Biochemist: The target is the ribonuclease P/MRP protein subunit POP5 from Osteoglossocephalai: MVRLKSRYLLCEVCVSDRSNLLLLDDRAIYTATKAAVARAHGDYGAALSSLGFSVKYLNAHTGIVFLRCRKSHYRLIWSALPFIASLENRGQRVPCFLNCLHVGGTIRTCQKYLVRYNTQQLHRMLPFCQSEAERSEIRKSLLSCTLKKEADDVDEEEDD

The starting design is a minibinder of 69 residues: DAEERLRELRREYREADDALYEEFERLLARSSSLAEPILIAIKYAQTAARMMREMLEADEEIEREAARQ

Backbone model:
Amino acid sequence: MVRLKSRYLLCEVCVSDRSNLLLLDDRAIYTATKAAVARAHGDYGAALSSLGFSVKYLNAHTGIVFLRCRKSHYRLIWSALPFIASLENRGQRVPCFLNCLHVGGTIRTCQKYLVRYNTQQLHRMLPFCQSEAERSEIRKSLLSCTLKKEADDVDEEEDD
Amino acid sequence: DAEERLRELRREYREADDALYEEFERLLARSSSLAEPILIAIKYAQTAARMMREMLEADEEIEREAARQ
């Protein structure tokens, strides 16, 4: 096989003390995920899911994590994520959980989803504004974040 | 060699993420209205997501170049 298709898991690491996000690195996420897959699916599932699995991005300020998996085995990783209850780095255990926000076929659709997710959270702040002029400005800004939808927002189905 | 290029790319974007977050924090600290923090957060969210995409696309380009060799 010359080329293998990927799936991307856009995730958020949730911790009670956000300063603890700075203790994380992609190796901690990789190790915890593989252990979770082994726990949930046994050694065979762990071996299959490790093929083409990598942690591609971690933002320690936001907790956003971007995982790449093979299309054929991404469900093994996706279903194991809830078993992660802590991450360990340099001997320090950080209690946490991973919230999988989106499963996407392309980096661009994952970016668009992340913007949409963030703007939805910010939209909840509108009732706290004291001025209709401020609310209108915020609504305009939020709309501009999502207006690119029609041109290239199709997350195409793979027919494999 | 490709592994070293990927490590350098990730370091550069980690530094850029840090700088962006520091700017976001400075703007929040100086904000004086209820709406201003929300507008600052919107811009931060858009910029951070764009930087994530740019890093990931560059990462895949490095992998493609390495696979051709």

Where does it sit?

Structural biologist: Its second helix lies along a helical surface of POP5 that includes Ile107, Leu114, Leu122 and Ile138, and reaches strands bearing Lys56, Tyr57, Phe66 and Arg68. Its first helix meets the target's Tyr57 and loop residue His61. All structures and binding effects here are computed predictions rather than experimental measurements.

Biochemist: Taking that as the parent sequence, what do Y21H and R53Y do?

Structural biologist: Binder Tyr21 rests against target His61. Binder Arg53 touches the target's Ile107, hydrogen-bonds to Gln111 and lies near the similarly charged Arg108. Predicted affinity falls sharply, and the variant has no reliable placement on POP5. Losing the hydrogen bond may matter, but either replacement could be responsible.

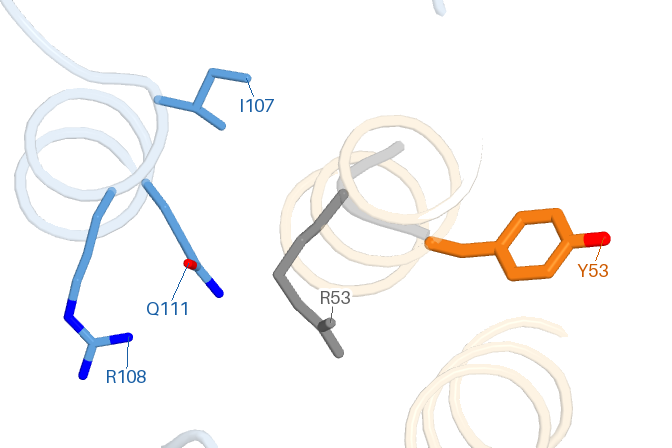
R53Y is shown with the old side chain in gray, the new one in orange, and target Ile107, Arg108 and Gln111 in blue. These views use one predicted model apiece and draw its polar contacts as dashes; the text goes by what most predictions agree on, which may be fewer bonds.

Biochemist: What if R53Y is paired with D17E?

Structural biologist: Binder Asp17 hydrogen-bonds to target Tyr57, so both replacements alter polar contacts. The pair is predicted to impair binding severely, again leaving the pose uncertain. Suspicion falls on the shared Tyr53, though its effect is not isolated.

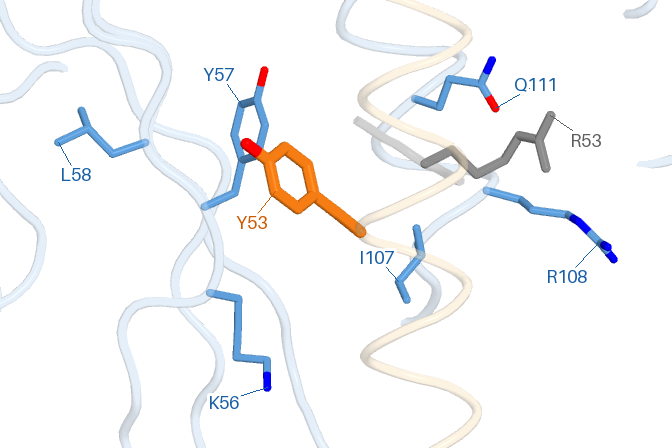
R53Y is overlaid on the parent's pose, with target residues including Ile107, Arg108 and Gln111.

Biochemist: How about I42R, R53N and E57N?

Structural biologist: Binder Ile42 nestles among target Leu122, Ser141 and Leu142, while binder Arg53 and Glu57 both touch target Ile107. This variant is far inferior by the score, with no dependable pose. Placing a charged arginine between leucines is one plausible cost.

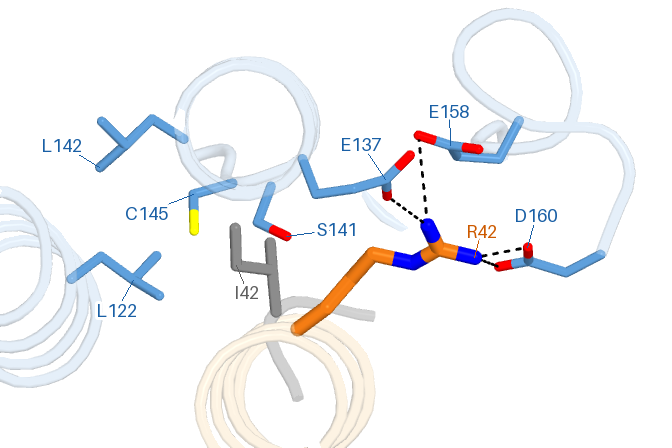
I42R appears with target residues including Leu122, Ser141 and Leu142.

Biochemist: And R10K, M52F and E60M?

Structural biologist: Binder Arg10 sits near the positive charge of target Lys56, and binder Met52 fits against target Tyr57, Phe66 and Leu114. Binder Glu60 hydrogen-bonds to the target's Tyr8 and touches Ile107. The variant is expected to be a much weaker binder and cannot be placed with confidence. A rigid ring may not fit where methionine bends, and Met60 gives up the hydrogen-bonding carboxylate.

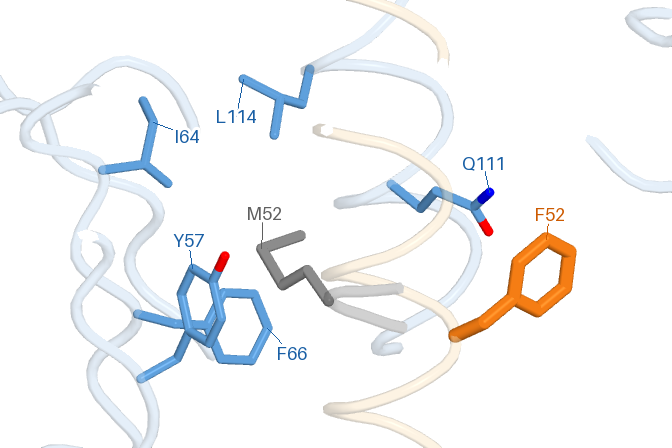
M52F is overlaid on the parent's pose near target Tyr57, Phe66 and Leu114.

Biochemist: What happens with Q46M and A49P?

Structural biologist: Binder Gln46 contacts target Cys145, and binder Ala49 contacts target Leu114. Together the replacements are predicted to be very harmful, and no convincing complex emerges. Proline lacks the backbone amide hydrogen that a helix relies on, so it may distort the main binding helix.

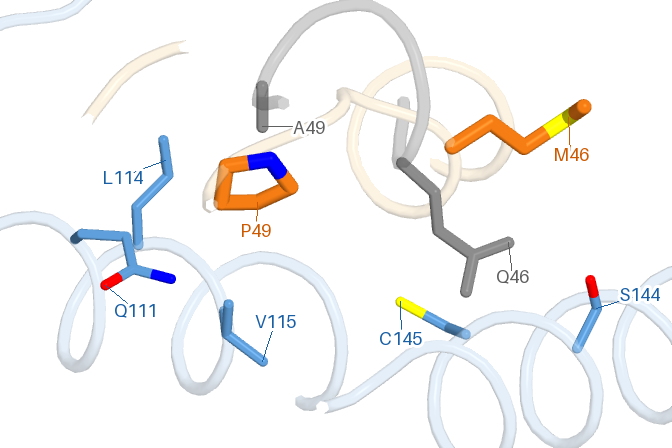
A49P and Q46M are shown with target residues including Leu114, Val115 and Cys145.

Biochemist: Suppose Q46M comes with L39Y and M52I.

Structural biologist: Besides the Gln46 and Met52 contacts, this alters binder Leu39, which leans on target Glu137 and Ile138. Predicted affinity falls steeply, and the binding geometry is unresolved. Isoleucine branches close to the backbone and may not reproduce methionine's reach, although the other replacements could contribute.

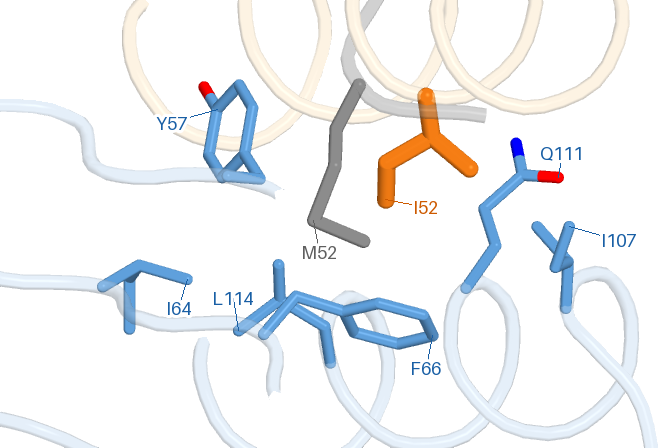
M52I is overlaid on the parent's pose beside target Tyr57, Phe66 and Leu114.

Biochemist: What about D18E with L56M?

Structural biologist: Binder Asp18 hydrogen-bonds to target His61, and binder Leu56 lies against target Lys56, Phe66 and Ile107. The variant is markedly inferior by the score. Glu18 only grazes His61, while Met56 trades Lys56 for the target's Tyr8 and Tyr57. Binder Ala49 also loses target Leu114. The hydrogen bond may depend on aspartate's shorter length.

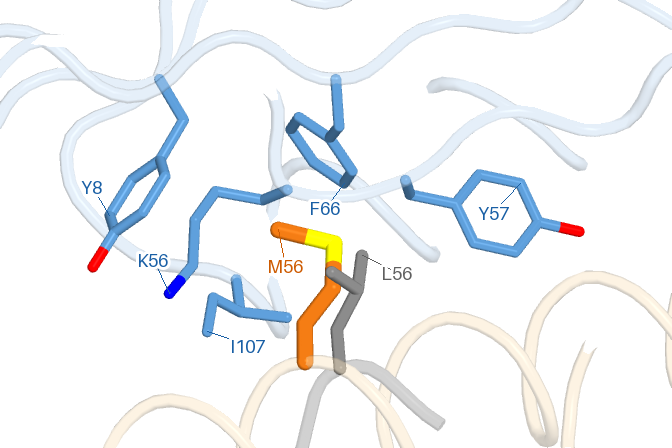
L56M is shown among target Tyr8, Lys56, Tyr57, Phe66 and Ile107.

Biochemist: And D18E with M52Y?

Structural biologist: That involves the same hydrogen bond, plus binder Met52's fit against target Tyr57, Phe66 and Leu114. It is predicted to impair binding greatly and yields no trustworthy pose. Phenylalanine, isoleucine and tyrosine at binder position 52 all accompany this result, suggesting a need for a flexible, unbranched chain, though none is tested alone.

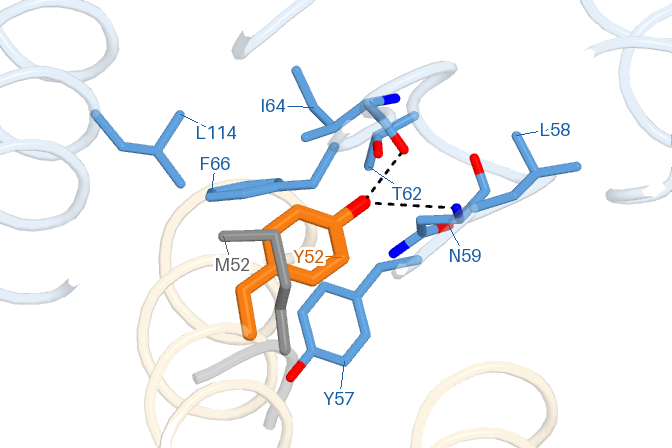
M52Y appears with target residues including Tyr57, Ile64, Phe66 and Leu114.

Biochemist: What do A41E and R50Y do?

Structural biologist: Binder Ala41 sits against target Leu122, whereas binder Arg50 just brushes target Gln111. A far weaker binder is expected. It adopts a different pose, with Glu41 hydrogen-bonding to target Tyr57, Asn59, Thr62 and Asn118, and Tyr50 finding no consistent partner. A carboxylate probably suits the original spot beside Leu122 poorly, and new hydrogen bonds need not mean a better interface.

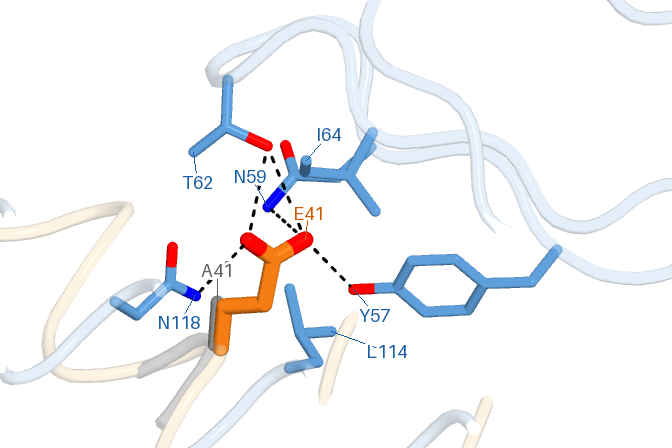
A41E is shown with the parent superimposed on the variant's pose, near target Tyr57, Asn59, Thr62 and Asn118.

Biochemist: How do L34F, I42L and M55Y fare?

Structural biologist: Binder Leu34 scarcely reaches target Phe128 and Gln130, binder Ile42 meets target Leu122, Ser141 and Leu142, and binder Met55 touches target Tyr57. The combination is predicted to improve binding and becomes the parent sequence.

Phe34 now lies against target Met125, Phe128 and Cys129, while Leu42 and Tyr55 keep their predecessors' partners. Binder Tyr13 gains contact with target Tyr57, and binder Arg10 leaves target Lys56. Fuller hydrophobic packing by Phe34 is an attractive explanation, but the credit belongs to the set.

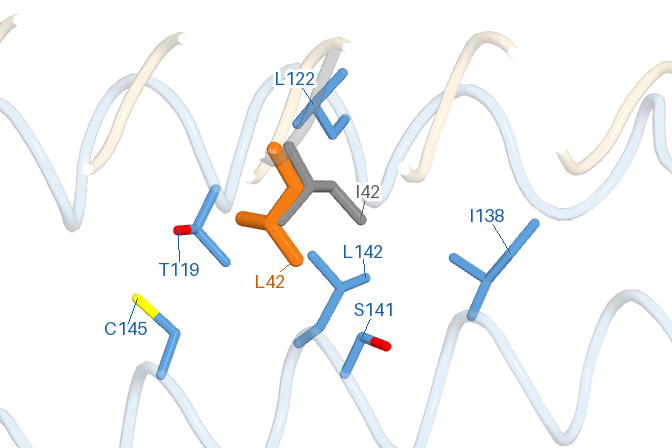
I42L is shown with target residues including Leu122, Ser141 and Leu142.

Biochemist: On this parent sequence, what comes of Y21H and R53Y?

Structural biologist: Beforehand, binder Tyr21 still touches target His61, and binder Arg53 meets target Ile107, Arg108 and Gln111. Predicted affinity falls a long way. The pose shifts, neither new residue holds a steady contact, and binder Asp17 and Asp18 lose their hydrogen bonds. Fresh contacts with target Met125 and Glu134 apparently cannot compensate.

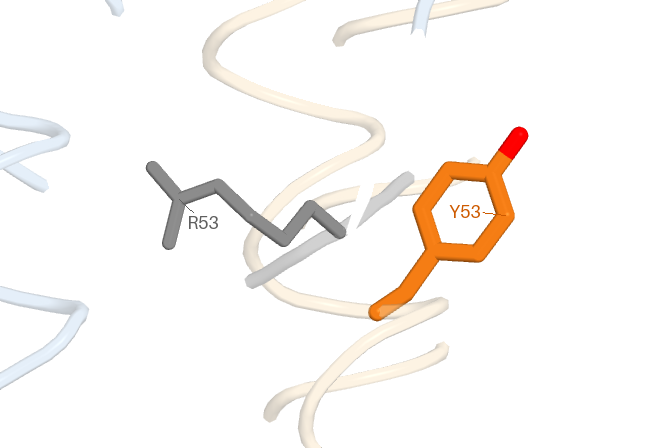
R53Y is shown with the parent superimposed on the variant's pose and no target residues drawn.

Biochemist: And Y21H with R10K?

Structural biologist: In this parent sequence, binder Arg10 forms a salt bridge with target Asp26, while binder Tyr21 rests on target His61. The variant is much inferior by the score. Yet Lys10 keeps the bridge and His21 keeps the packing, so the contacts do not explain the result.

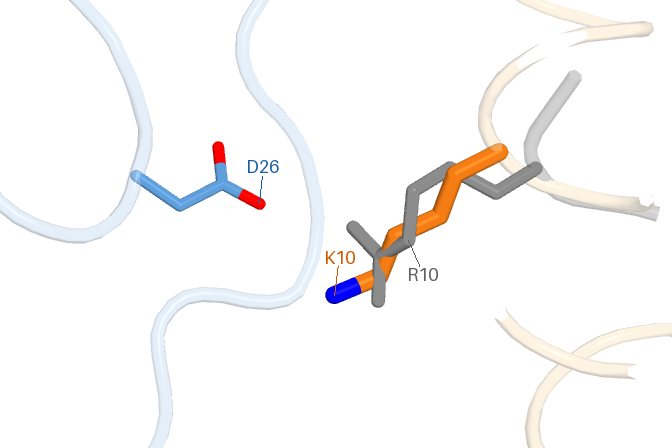
R10K is shown beside target Asp26.

Biochemist: What about R10K with R53Y?

Structural biologist: These replace the arginine bridging to target Asp26 and the one hydrogen-bonding to target Gln111. They are predicted to be strongly harmful. Lys10 hardly reaches Asp26, and Tyr53 keeps its neighbors without the hydrogen bond. Binder Tyr44 and Gln46 gain hydrogen bonds, but binder Asp17 loses its own, and binder Phe34 loses target Met125. The disturbance seems to spread along the interface.

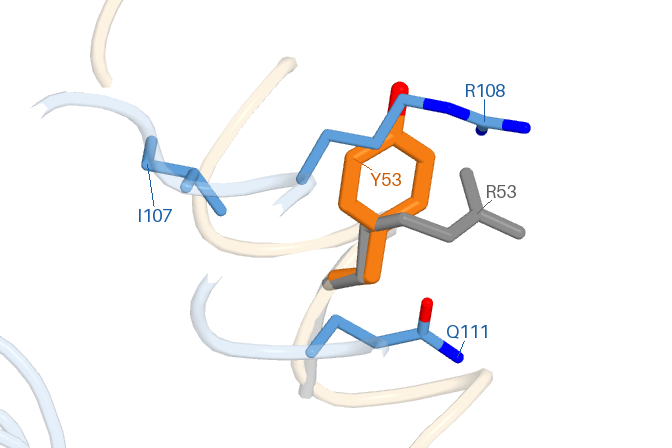
R53Y appears beside target Ile107, Arg108 and Gln111.

Biochemist: What follows from D17E and Q46L?

Structural biologist: Binder Asp17 starts out hydrogen-bonded to target Tyr57, with binder Gln46 against target Cys145. This variant is expected to be a weaker binder. Both positions keep their partners, with Glu17 adding a hydrogen bond to target Asn59 and Leu46 reaching target Val115. However, binder Ala49 loses target Leu114, so the additions may come at the expense of how the helix is seated.

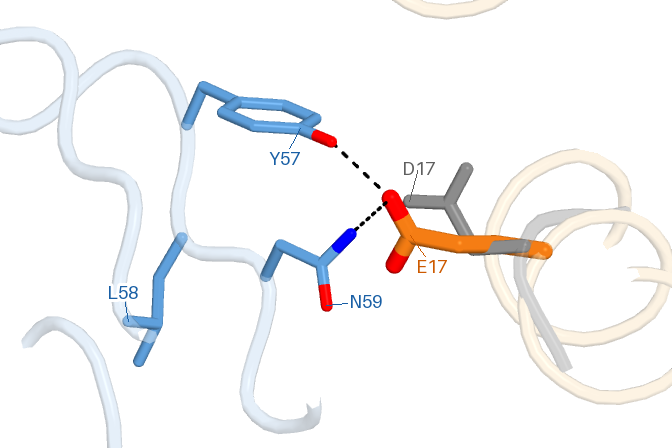
D17E is shown with target Tyr57, Leu58 and Asn59.

Biochemist: And A35V with Y55W?

Structural biologist: Binder Ala35 touches target Glu134 and Ile138, and binder Tyr55 lies on target Tyr57. Predicted affinity falls. Both larger residues retain those partners, and binder Arg14 gains a salt bridge to target Asp26. Crowding is possible, but the contacts offer no clear cause.

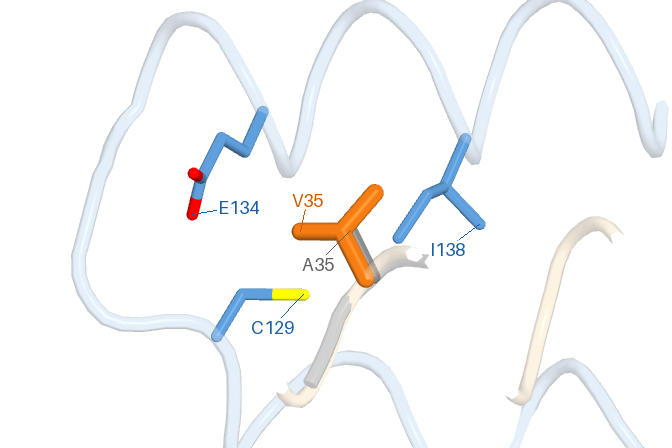
A35V is shown near target Cys129, Glu134 and Ile138.

Biochemist: What about P37K and R53E?

Structural biologist: Binder Pro37 has no lasting target contact, while binder Arg53 hydrogen-bonds to target Gln111 and presses against target Ile107 and Arg108. The pair is predicted to be helpful and is carried forward.

Lys37 also lacks a steady partner, and Glu53 keeps the same neighbors without the hydrogen bond. Binder Arg14 bridges to target Asp26 and binder Ala49 reaches target Gln111, while binder Tyr13 and Met52 lose target Tyr57 and Phe66, respectively.

Glutamate may suit the positive Arg108 nearby, although no salt bridge appears there. Merely removing arginine's charge may not suffice, given the tyrosine and asparagine variants. Replacing proline could also steady the helix, and the two effects cannot be separated.

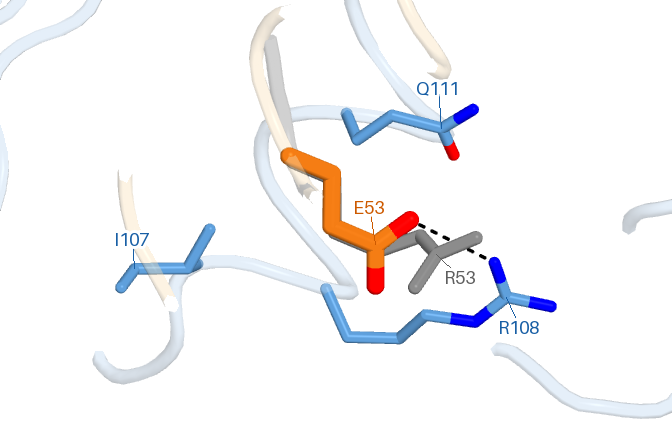
R53E is shown with target Ile107, Arg108 and Gln111.

Biochemist: Which design is best overall?

Structural biologist: The one carrying L34F, P37K, I42L, R53E and M55Y. It is far superior to the start by the score, and its interface is confidently predicted.

Its sequence is: DAEERLRELRREYREADDALYEEFERLLARSSSFAEKILIALKYAQTAARMMEEYLEADEEIEREAARQ

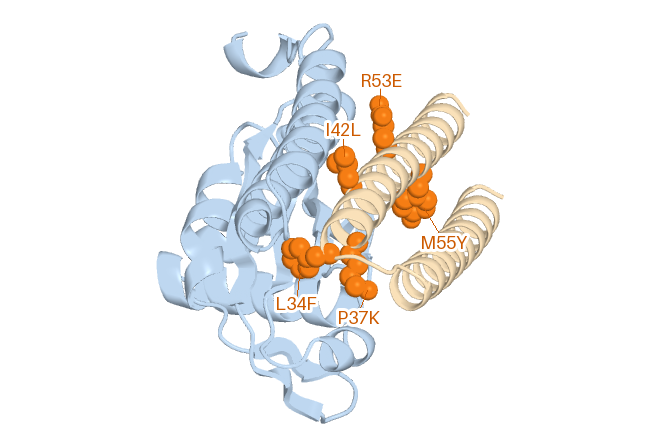
The whole complex shows POP5 in pale blue and the binder in pale orange, with side chains that differ from the start as orange spheres.

Biochemist: So what does this target want from a binder?

Structural biologist: The predictions favor a long helix with a hydrophobic face. Binder Phe34, Ile38, Leu39 and Leu42 cover the patch around target Leu122, Met125, Phe128 and Ile138, with small alanines at binder positions 35, 41, 45 and 49. Farther along, the binder's flexible Met52, aromatic Tyr55 and aliphatic Leu56 meet the region around target Tyr57 and Phe66.

Acidic side chains are favored toward that end: binder Glu53 sits beside target Arg108, and binder Asp59, Glu60 and Glu63 form salt bridges with target Lys56 or Arg68. On the first helix, the predictions favor keeping Arg14, Asp17, Asp18 and Tyr21 against the target's Asp26, Tyr57 and His61.

They argue against proline at binder position 49, charge at 41 or 42, rings or branching at 52, tyrosine at 53, histidine at 21, lysine at 10 and longer acids at 17 or 18. Since every replacement comes with others, each of these preferences remains an inference.